# A minibinder on the strands and loops of a YtkA-like domain

The binder covered a patch of β-strands and adjoining loops on a bacterial YtkA-like domain-containing protein, a surface that mixes charged and nonpolar side chains. All structures and effects on binding described here were computed, and none was measured.

Target sequence: MILTGAFLAEDARTVNSKLDVSGGVLSRFVLGPNRAARFVLVVLTRADGEDSDRRVDVKIVPPTLGEPLRMSFEAPEAAVGEYPGFAFFDIGVTLPVDGRWVVEVTGGGETLSLPLAVSSWEAPPPAAFA

Starting binder, 87 residues: SNPKIKFRGGIFMVRIDGELVRAAFDPENMSDEEIFENVEFLYNYARRFIKSPELRRAYEEARAKVGTPEEVAASERFLEKLLELAQ

Computed backbone of the complex, before any changes:
Amino acid sequence: MILTGAFLAEDARTVNSKLDVSGGVLSRFVLGPNRAARFVLVVLTRADGEDSDRRVDVKIVPPTLGEPLRMSFEAPEAAVGEYPGFAFFDIGVTLPVDGRWVVEVTGGGETLSLPLAVSSWEAPPPAAFA
Amino acid sequence: SNPKIKFRGGIFMVRIDGELVRAAFDPENMSDEEIFENVEFLYNYARRFIKSPELRRAYEEARAKVGTPEEVAASERFLEKLLELAQ
């Protein structure tokens, strides 16, 4: 399997063999006191005729020194057909600190880094922001 | 269905002033106090952008029901009102 792209989203589903995405690209959110977050990782794929491994490893790196959160997924066989494919995975994690997290996605020897900015319930940012 | 209500694995989600805000809402796995902490968080965040007597009343009803069998239903009514107002 060759990983050709990845991004975070609020939701994803398959409709008529195609990918529908809601709230992508997700790169930031405000997180409540339980620090519980849920989002979707979308990966774009194609077959590797020599490597049939469909494993997707995810490492969620904190903004501070500390151990990354680790998880692994398996892309469905449909993601590695003759033509470009996709897969998506629900991620549920606890993010105890605010700041710029990095979601590192590894598949087929490729690693992609996805930024994720997490902020608390405190005062909203200054008006110069989007 | 109500397209404004977004629950995903015990997570309530709402977009307020362009920011996605996430809070836990999983009554079967949360204490009465945890439920109210998340309701209070959402109200304090939202009131900065949404000036609504209806939202305030819904919050005050949820606060008044903490520790009673009605807390979950009152909290859900607050969440529904928040989604309605957070266009």

The binder's second strand lay along the target, forming backbone hydrogen bonds from L20 to target V30 and from R22 to target V30 and G32. Its first helix rested on target V30, G32, P33, N34 and W121. Binder R8, R15 and E19 supplied salt bridges.

Each variant was compared with its parent, the best design up to that point. Mutations always refer to the binder and were carried forward only where stated.

## The binder's loops

The D17->G variant was predicted to bind about as well as the parent. Neither the aspartate nor the glycine made steady contact with the target, which probably explains why losing a charge in this loop mattered little.

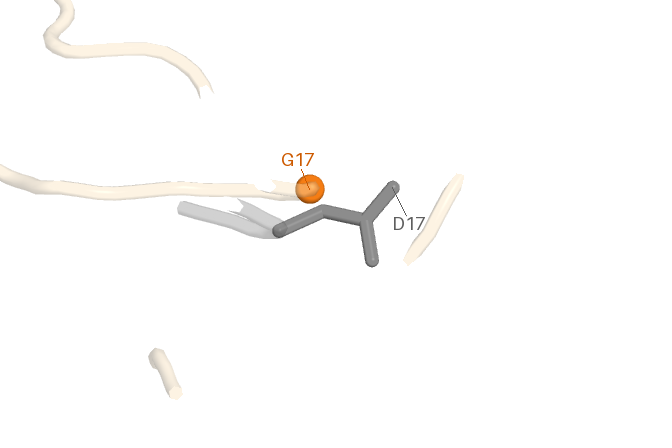
D17->G, with no target residue near enough to draw; close-ups show the old side chain in gray, the new one in orange and target residues in blue. Dashes in these pictures mark polar contacts in a single prediction; a bond that most other predictions lack is treated as absent in the text.

G9->R gave a binder computed to be on par with the parent. The glycine had only grazed target R38. The arginine packed against target R38 and D90, made a backbone hydrogen bond with R38 and formed a salt bridge with D90. It also brought a positive charge close to that of R38, which may have cancelled the benefit.

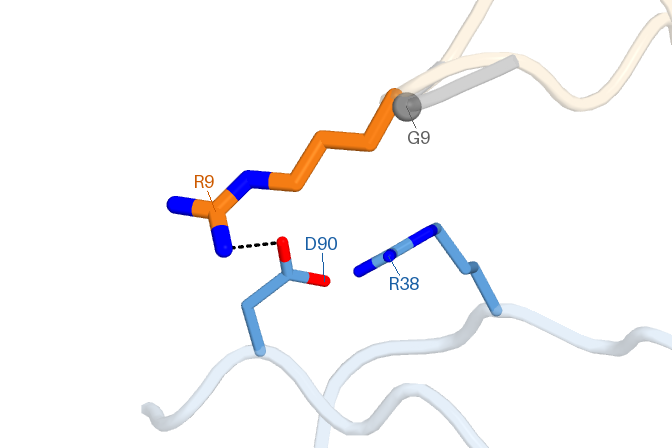
G9->R with target R38 and D90.

## The helix over target V30 and W121

F41->M/R48->L made the binder stick less tightly in the prediction. Binder F41 had covered target V30, G32, P33 and W121, while binder R48 had just brushed W121. The variant could not be placed reliably on the target, so its contacts were unknown. A flexible methionine may have replaced the flat ring poorly, but the two mutations were not separated.

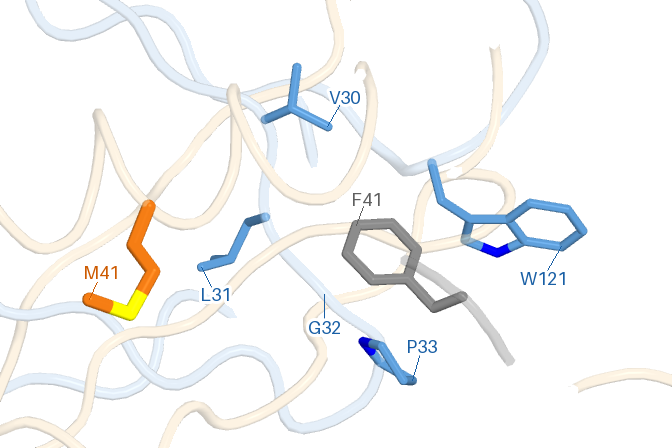
F41->M laid onto the earlier design's pose, with target V30, L31, G32, P33 and W121.

R15->Y/F41->W weakened predicted affinity, and again no dependable pose emerged. Tyrosine could not reproduce the salt bridge from binder R15 to target E10, and tryptophan may have been too large for the space F41 had filled. Either could have accounted for the loss.

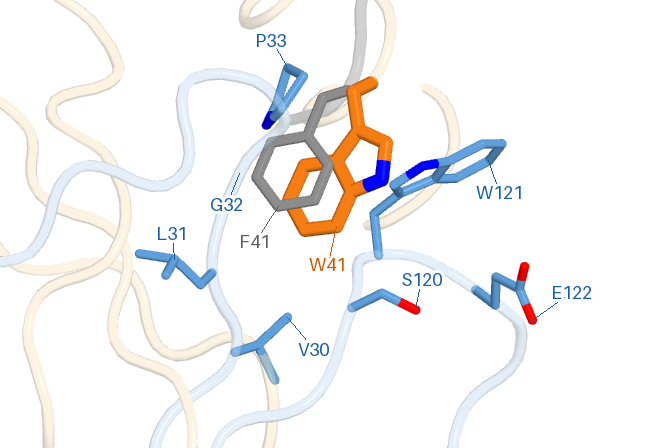
F41->W laid onto the earlier design's pose, with target V30, L31, G32, P33, S120, W121 and E122.

## The strand pairing and its surroundings

The F7->Y/R22->D variant was expected to bind more avidly than the parent, and it became the new parent. Binder position 7 had no steady contact before or after. D22 kept what R22 had: packing on target F29, backbone pairing with target V30 and G32, and a hydrogen bond to the backbone of target R38. Elsewhere, binder E19 gained packing on target R28, and binder L20 on target L26. Removing a positive charge near target R38 may have helped, although neither mutation could be credited alone.

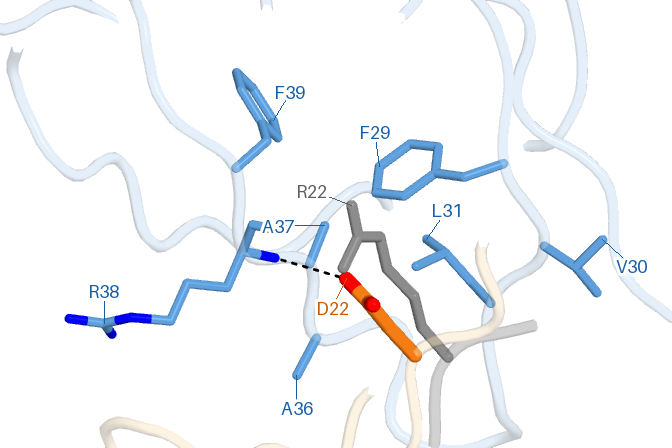
R22->D with target F29, V30, L31, A36, A37, R38 and F39.

R15->Q/E37->N yielded a far poorer predicted binder, whose position on the target was uncertain. In the parent, binder R15 had paired with target E10 and binder E37 had leaned on target P33. Glutamine gave up the charge needed for that salt bridge, and asparagine had less reach toward the proline. This variant could not show which mattered more.

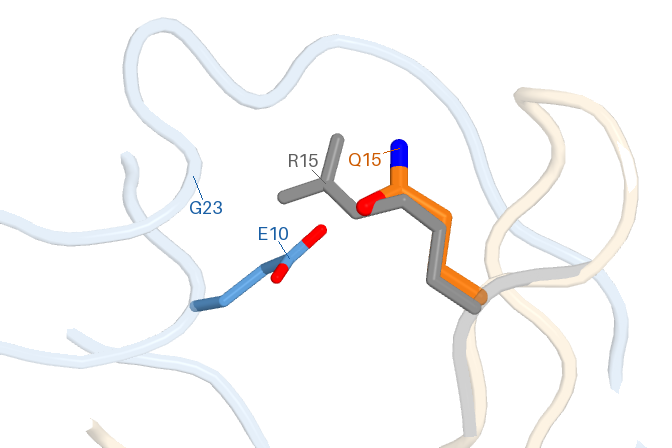
R15->Q laid onto the earlier design's pose, with target E10 and G23.

## The helix face and its flanks

Y45->T alone made the modelled binder hold on far less tightly, and it left no trustworthy pose. The tyrosine had packed against target V30 and W121. Threonine is too short to cover the same surface, and its β-branched side chain is less suited to a helix. The result suggested that this nonpolar patch needed a large side chain.

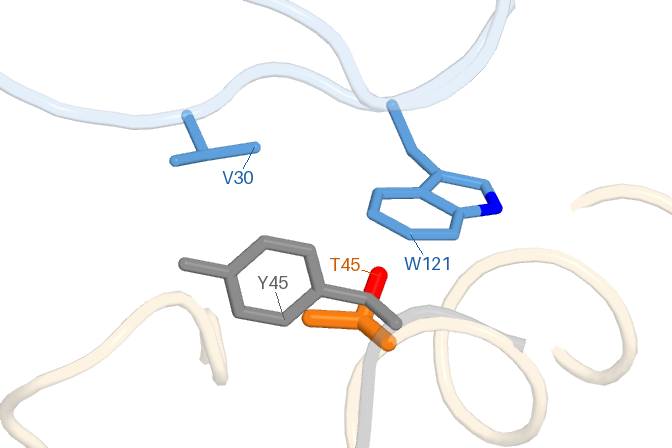
Y45->T laid onto the earlier design's pose, with target V30 and W121.

R8->H/N44->I sharply reduced predicted affinity, and the complex could not be modelled with confidence. Binder R8 had formed a salt bridge with target D11 and packed on target R38, whereas binder N44 had scarcely reached target W121. Histidine is shorter than arginine and mostly uncharged, so the lost ion pair was a plausible cause, though the isoleucine could have contributed.

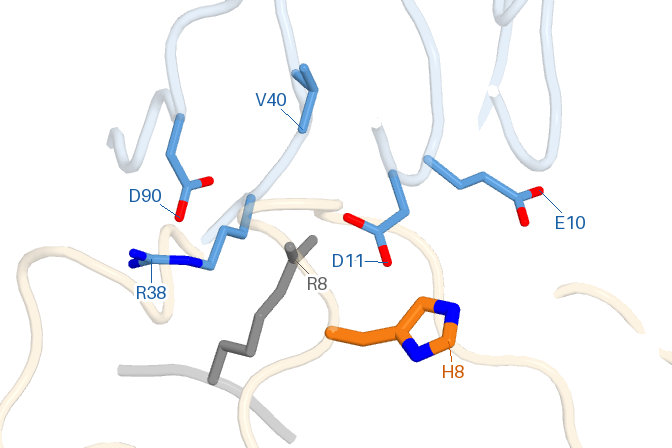
R8->H laid onto the earlier design's pose, with target E10, D11, R38, V40 and D90.

The N38->K/Y45->V variant was predicted to bind far less avidly than the parent and had no reliable placement. Binder N38 had packed on target P33 and hydrogen-bonded to target N34, a fit that a long, charged lysine might not preserve. Valine resembles threonine in shape and probably also fell short of target V30 and W121. Given the threonine result, position 45 alone could have explained the loss.

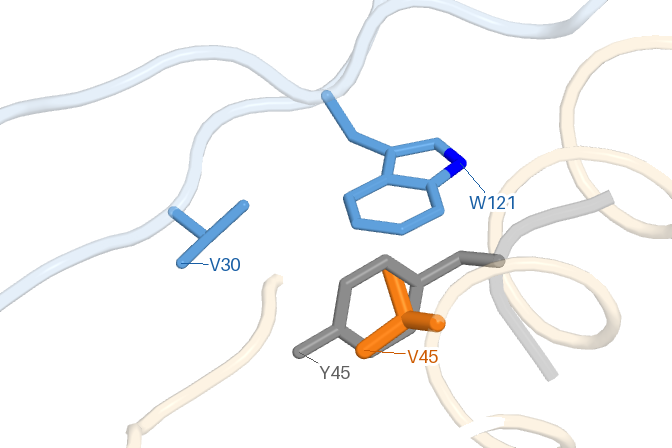
Y45->V with target V30 and W121.

L20->I/N38->L produced a much poorer binder by prediction, again without a settled pose. Binder L20 had packed on target E10, L26 and F29 while pairing with the backbone of target V30. Isoleucine kept its nonpolar character but moved the branch point. Leucine at binder position 38 was close to asparagine in size, yet its side chain could not hydrogen-bond to target N34.

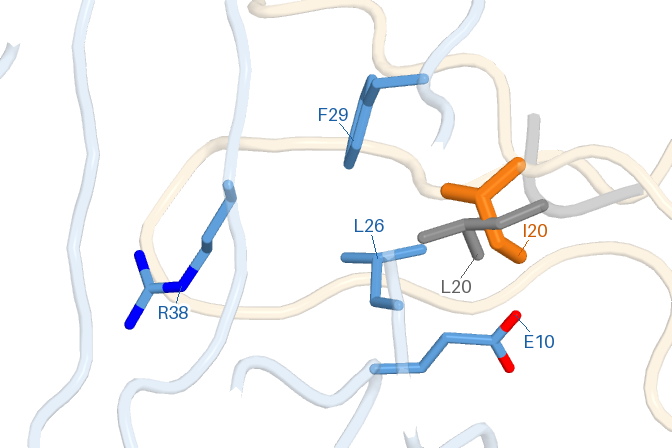
L20->I with target E10, L26, F29 and R38.

R48->W made the binder stick far less tightly in the model. In this parent, the arginine had packed on target W121. A second indole might seem a natural partner for a tryptophan, but no credible pose was found. The flexible, positive arginine may have suited that ring in a way the bulky, rigid replacement did not.

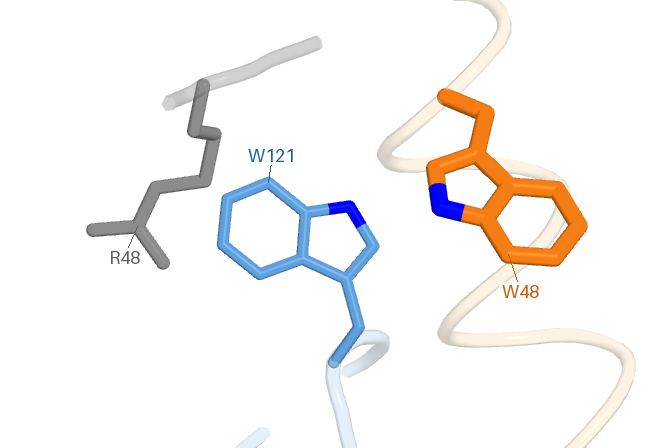
R48->W laid onto the earlier design's pose, with target W121.

L20->I on its own left predicted affinity essentially unchanged. The isoleucine retained the packing on target E10, L26 and F29 and the backbone bond to target V30, and binder M13 gained packing on target E10. Because this mutation was tolerated in the same parent, the large loss with L20->I/N38->L pointed to N38->L, perhaps through the missing hydrogen bond.

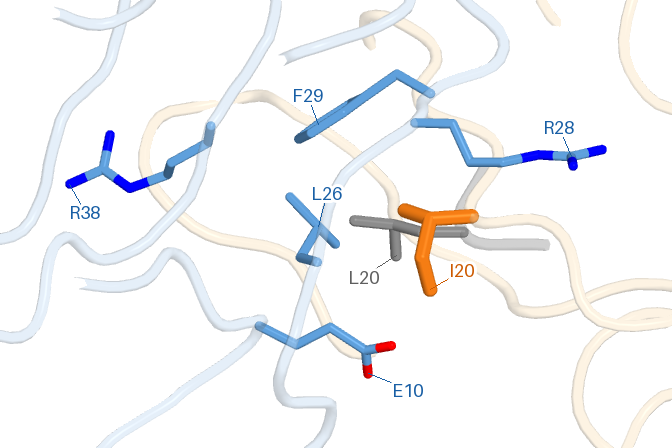
L20->I with target E10, L26, R28, F29 and R38.

The A24->L/F41->S variant was expected to bind far less avidly than the parent, and its pose was unresolved. Binder A24 had touched target N34, while binder F41 had spanned target V30, L31, G32, P33 and W121. A small, polar serine would leave much of that surface uncovered. That was the likelier explanation, though crowding by the leucine could not be excluded from this variant.

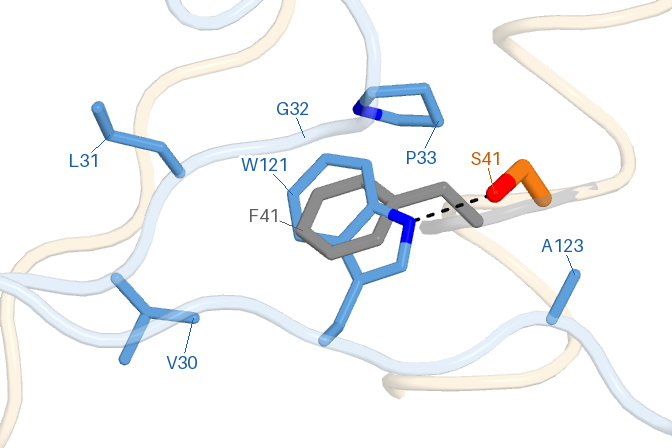
F41->S with target V30, L31, G32, P33, W121 and A123.

E37->Q gave a binder likely to be on par with the parent. The glutamate had packed on target P33, and the glutamine only skimmed it. Neither the negative charge nor close packing appeared essential here, which shifted suspicion for the R15->Q/E37->N loss toward position 15.

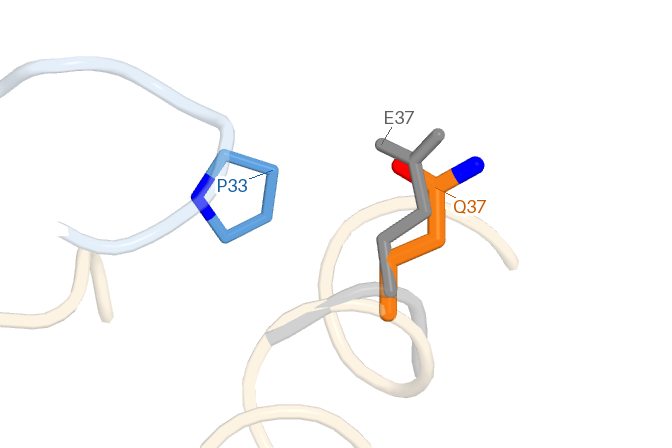
E37->Q with target P33.

## The binder's strands and their neighbours

D22->E made the binder stick far more tightly in the prediction, and this variant became the parent. The glutamate kept the backbone pairing with target V30 and G32 and the hydrogen bond to the backbone of target R38, but no longer packed on target F29. These contacts did not explain so large a gain. One possibility was that glutamate, which generally suits a β-strand better than aspartate does, steadied the paired strand.

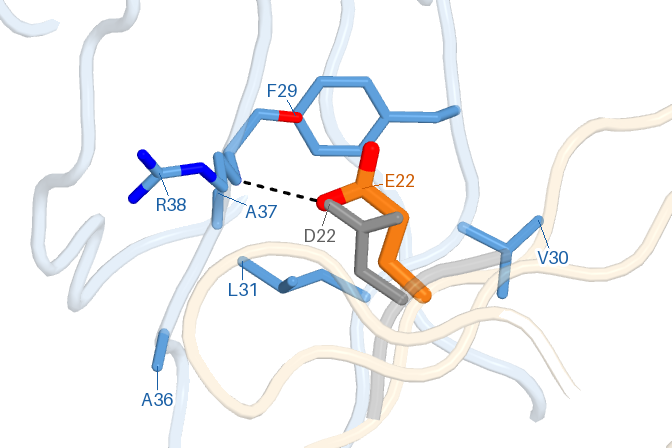
D22->E with target F29, V30, L31, A36, A37 and R38.

A24->L/E37->D left computed affinity about where it was. The leucine packed on target N34 as the alanine had, and the shorter aspartate made only glancing contact with target P33. Both positions seemed permissive. Although the parent had since changed, this supported F41->S as the main cause of the loss with A24->L/F41->S.

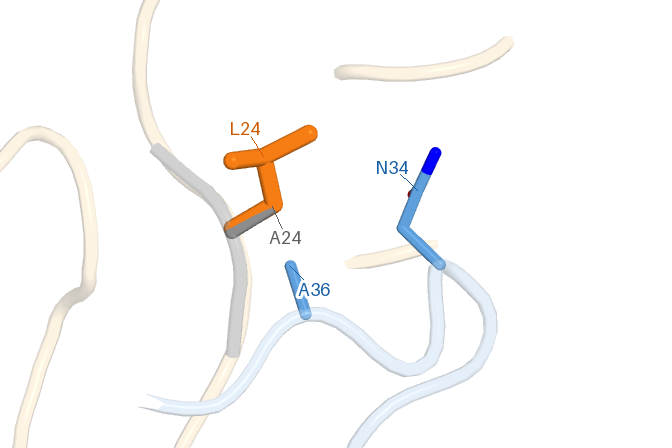
A24->L with target N34 and A36.

The D17->G variant, made this time from the parent carrying E22, was predicted to bind about as well as that parent. As before, neither residue had a lasting contact with the target.

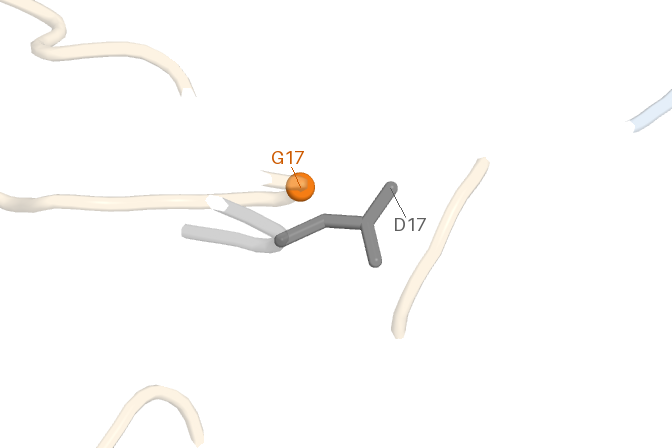
D17->G, with no target residue close enough to be drawn.

M13->K/E22->L gave a far better predicted binder, which became the parent. Binder M13 had hardly touched target R38, whereas the lysine formed a salt bridge with target E10, alongside binder R15. The leucine gave up the hydrogen bond to the backbone of target R38 but packed on target F29 and A37 and kept the strand pairing. A negative charge was therefore not required at position 22. Both the new ion pair and the nonpolar packing were plausible contributors, and their shares were unknown.

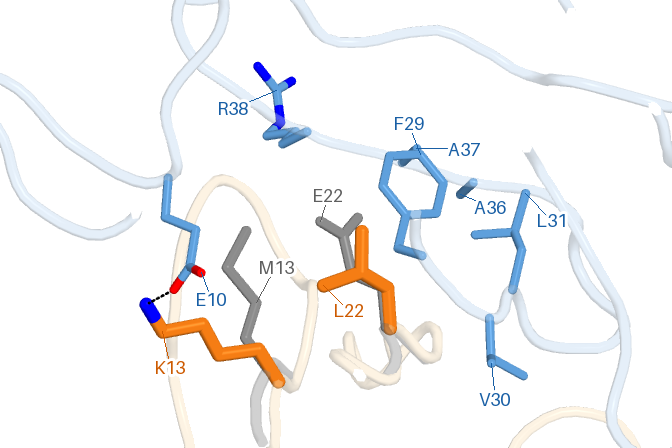
M13->K/E22->L with target E10, F29, V30, L31, A36, A37 and R38.

I11->R/R15->H greatly weakened predicted affinity. Binder I11 had packed on target A36 and R38, but the arginine kept only the contact with R38, itself positively charged. The histidine made a hydrogen bond to target E10 in place of the salt bridge. Binder E34 also lost its hydrogen bond to target N34. Poorer packing and poorer charge matching may both have played a part.

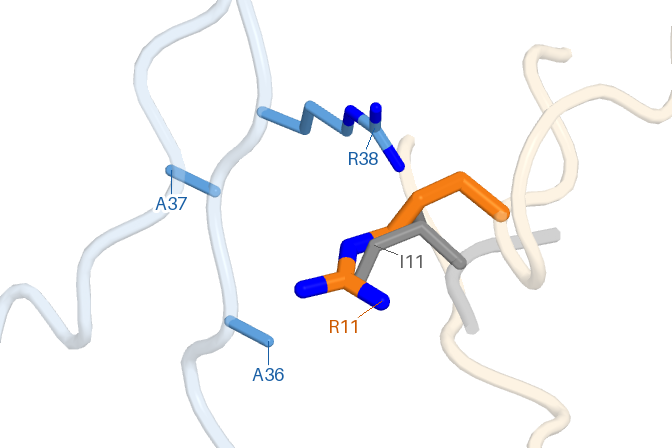
I11->R with target A36, A37 and R38.

## The whole interface

The best design overall carried F7->Y/M13->K/R22->L, with position 22 having passed through aspartate and glutamate. It was predicted to bind far better than the starting design, with a confidently modelled interface. In that model, binder Y7 packed on target E10 and hydrogen-bonded to its backbone, and binder R48 hydrogen-bonded to the backbone of target W121.

Final binder: SNPKIKYRGGIFKVRIDGELVLAAFDPENMSDEEIFENVEFLYNYARRFIKSPELRRAYEEARAKVGTPEEVAASERFLEKLLELAQ

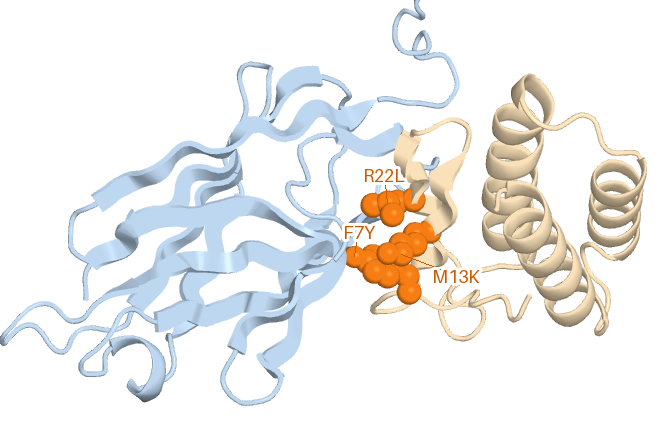
The final complex, with the target in pale blue, the binder in pale orange and the side chains that differ from the start as orange spheres.

The predictions favored a binder strand paired with target V30 and G32 through the backbones of binder positions 20 and 22. Leucine or isoleucine served at 20. At 22, glutamate did much better than aspartate, and leucine, introduced together with K13, gave the best design while packing on target F29 and A37.

On the binder's helix, the predictions favored aromatic F41 and Y45 over the patch around target V30 and W121, R48 beside that tryptophan, and N38 within hydrogen-bonding reach of target N34. They argued against small side chains at 41 or 45, tryptophan at 48 and leucine at 38. Methionine and tryptophan at 41 also appeared only in poorer variants.

Around this core, the favored design matched the target's charges: binder K13 and R15 faced target E10, binder R8 faced target D11 and D90, and binder E19 faced target R28. Nonpolar binder I11 covered target A36. Every variant that replaced R8, I11 or R15 was predicted to bind more weakly, though always with a second mutation present. Binder positions 9, 17, 24 and 37 accepted changes with no clear predicted gain.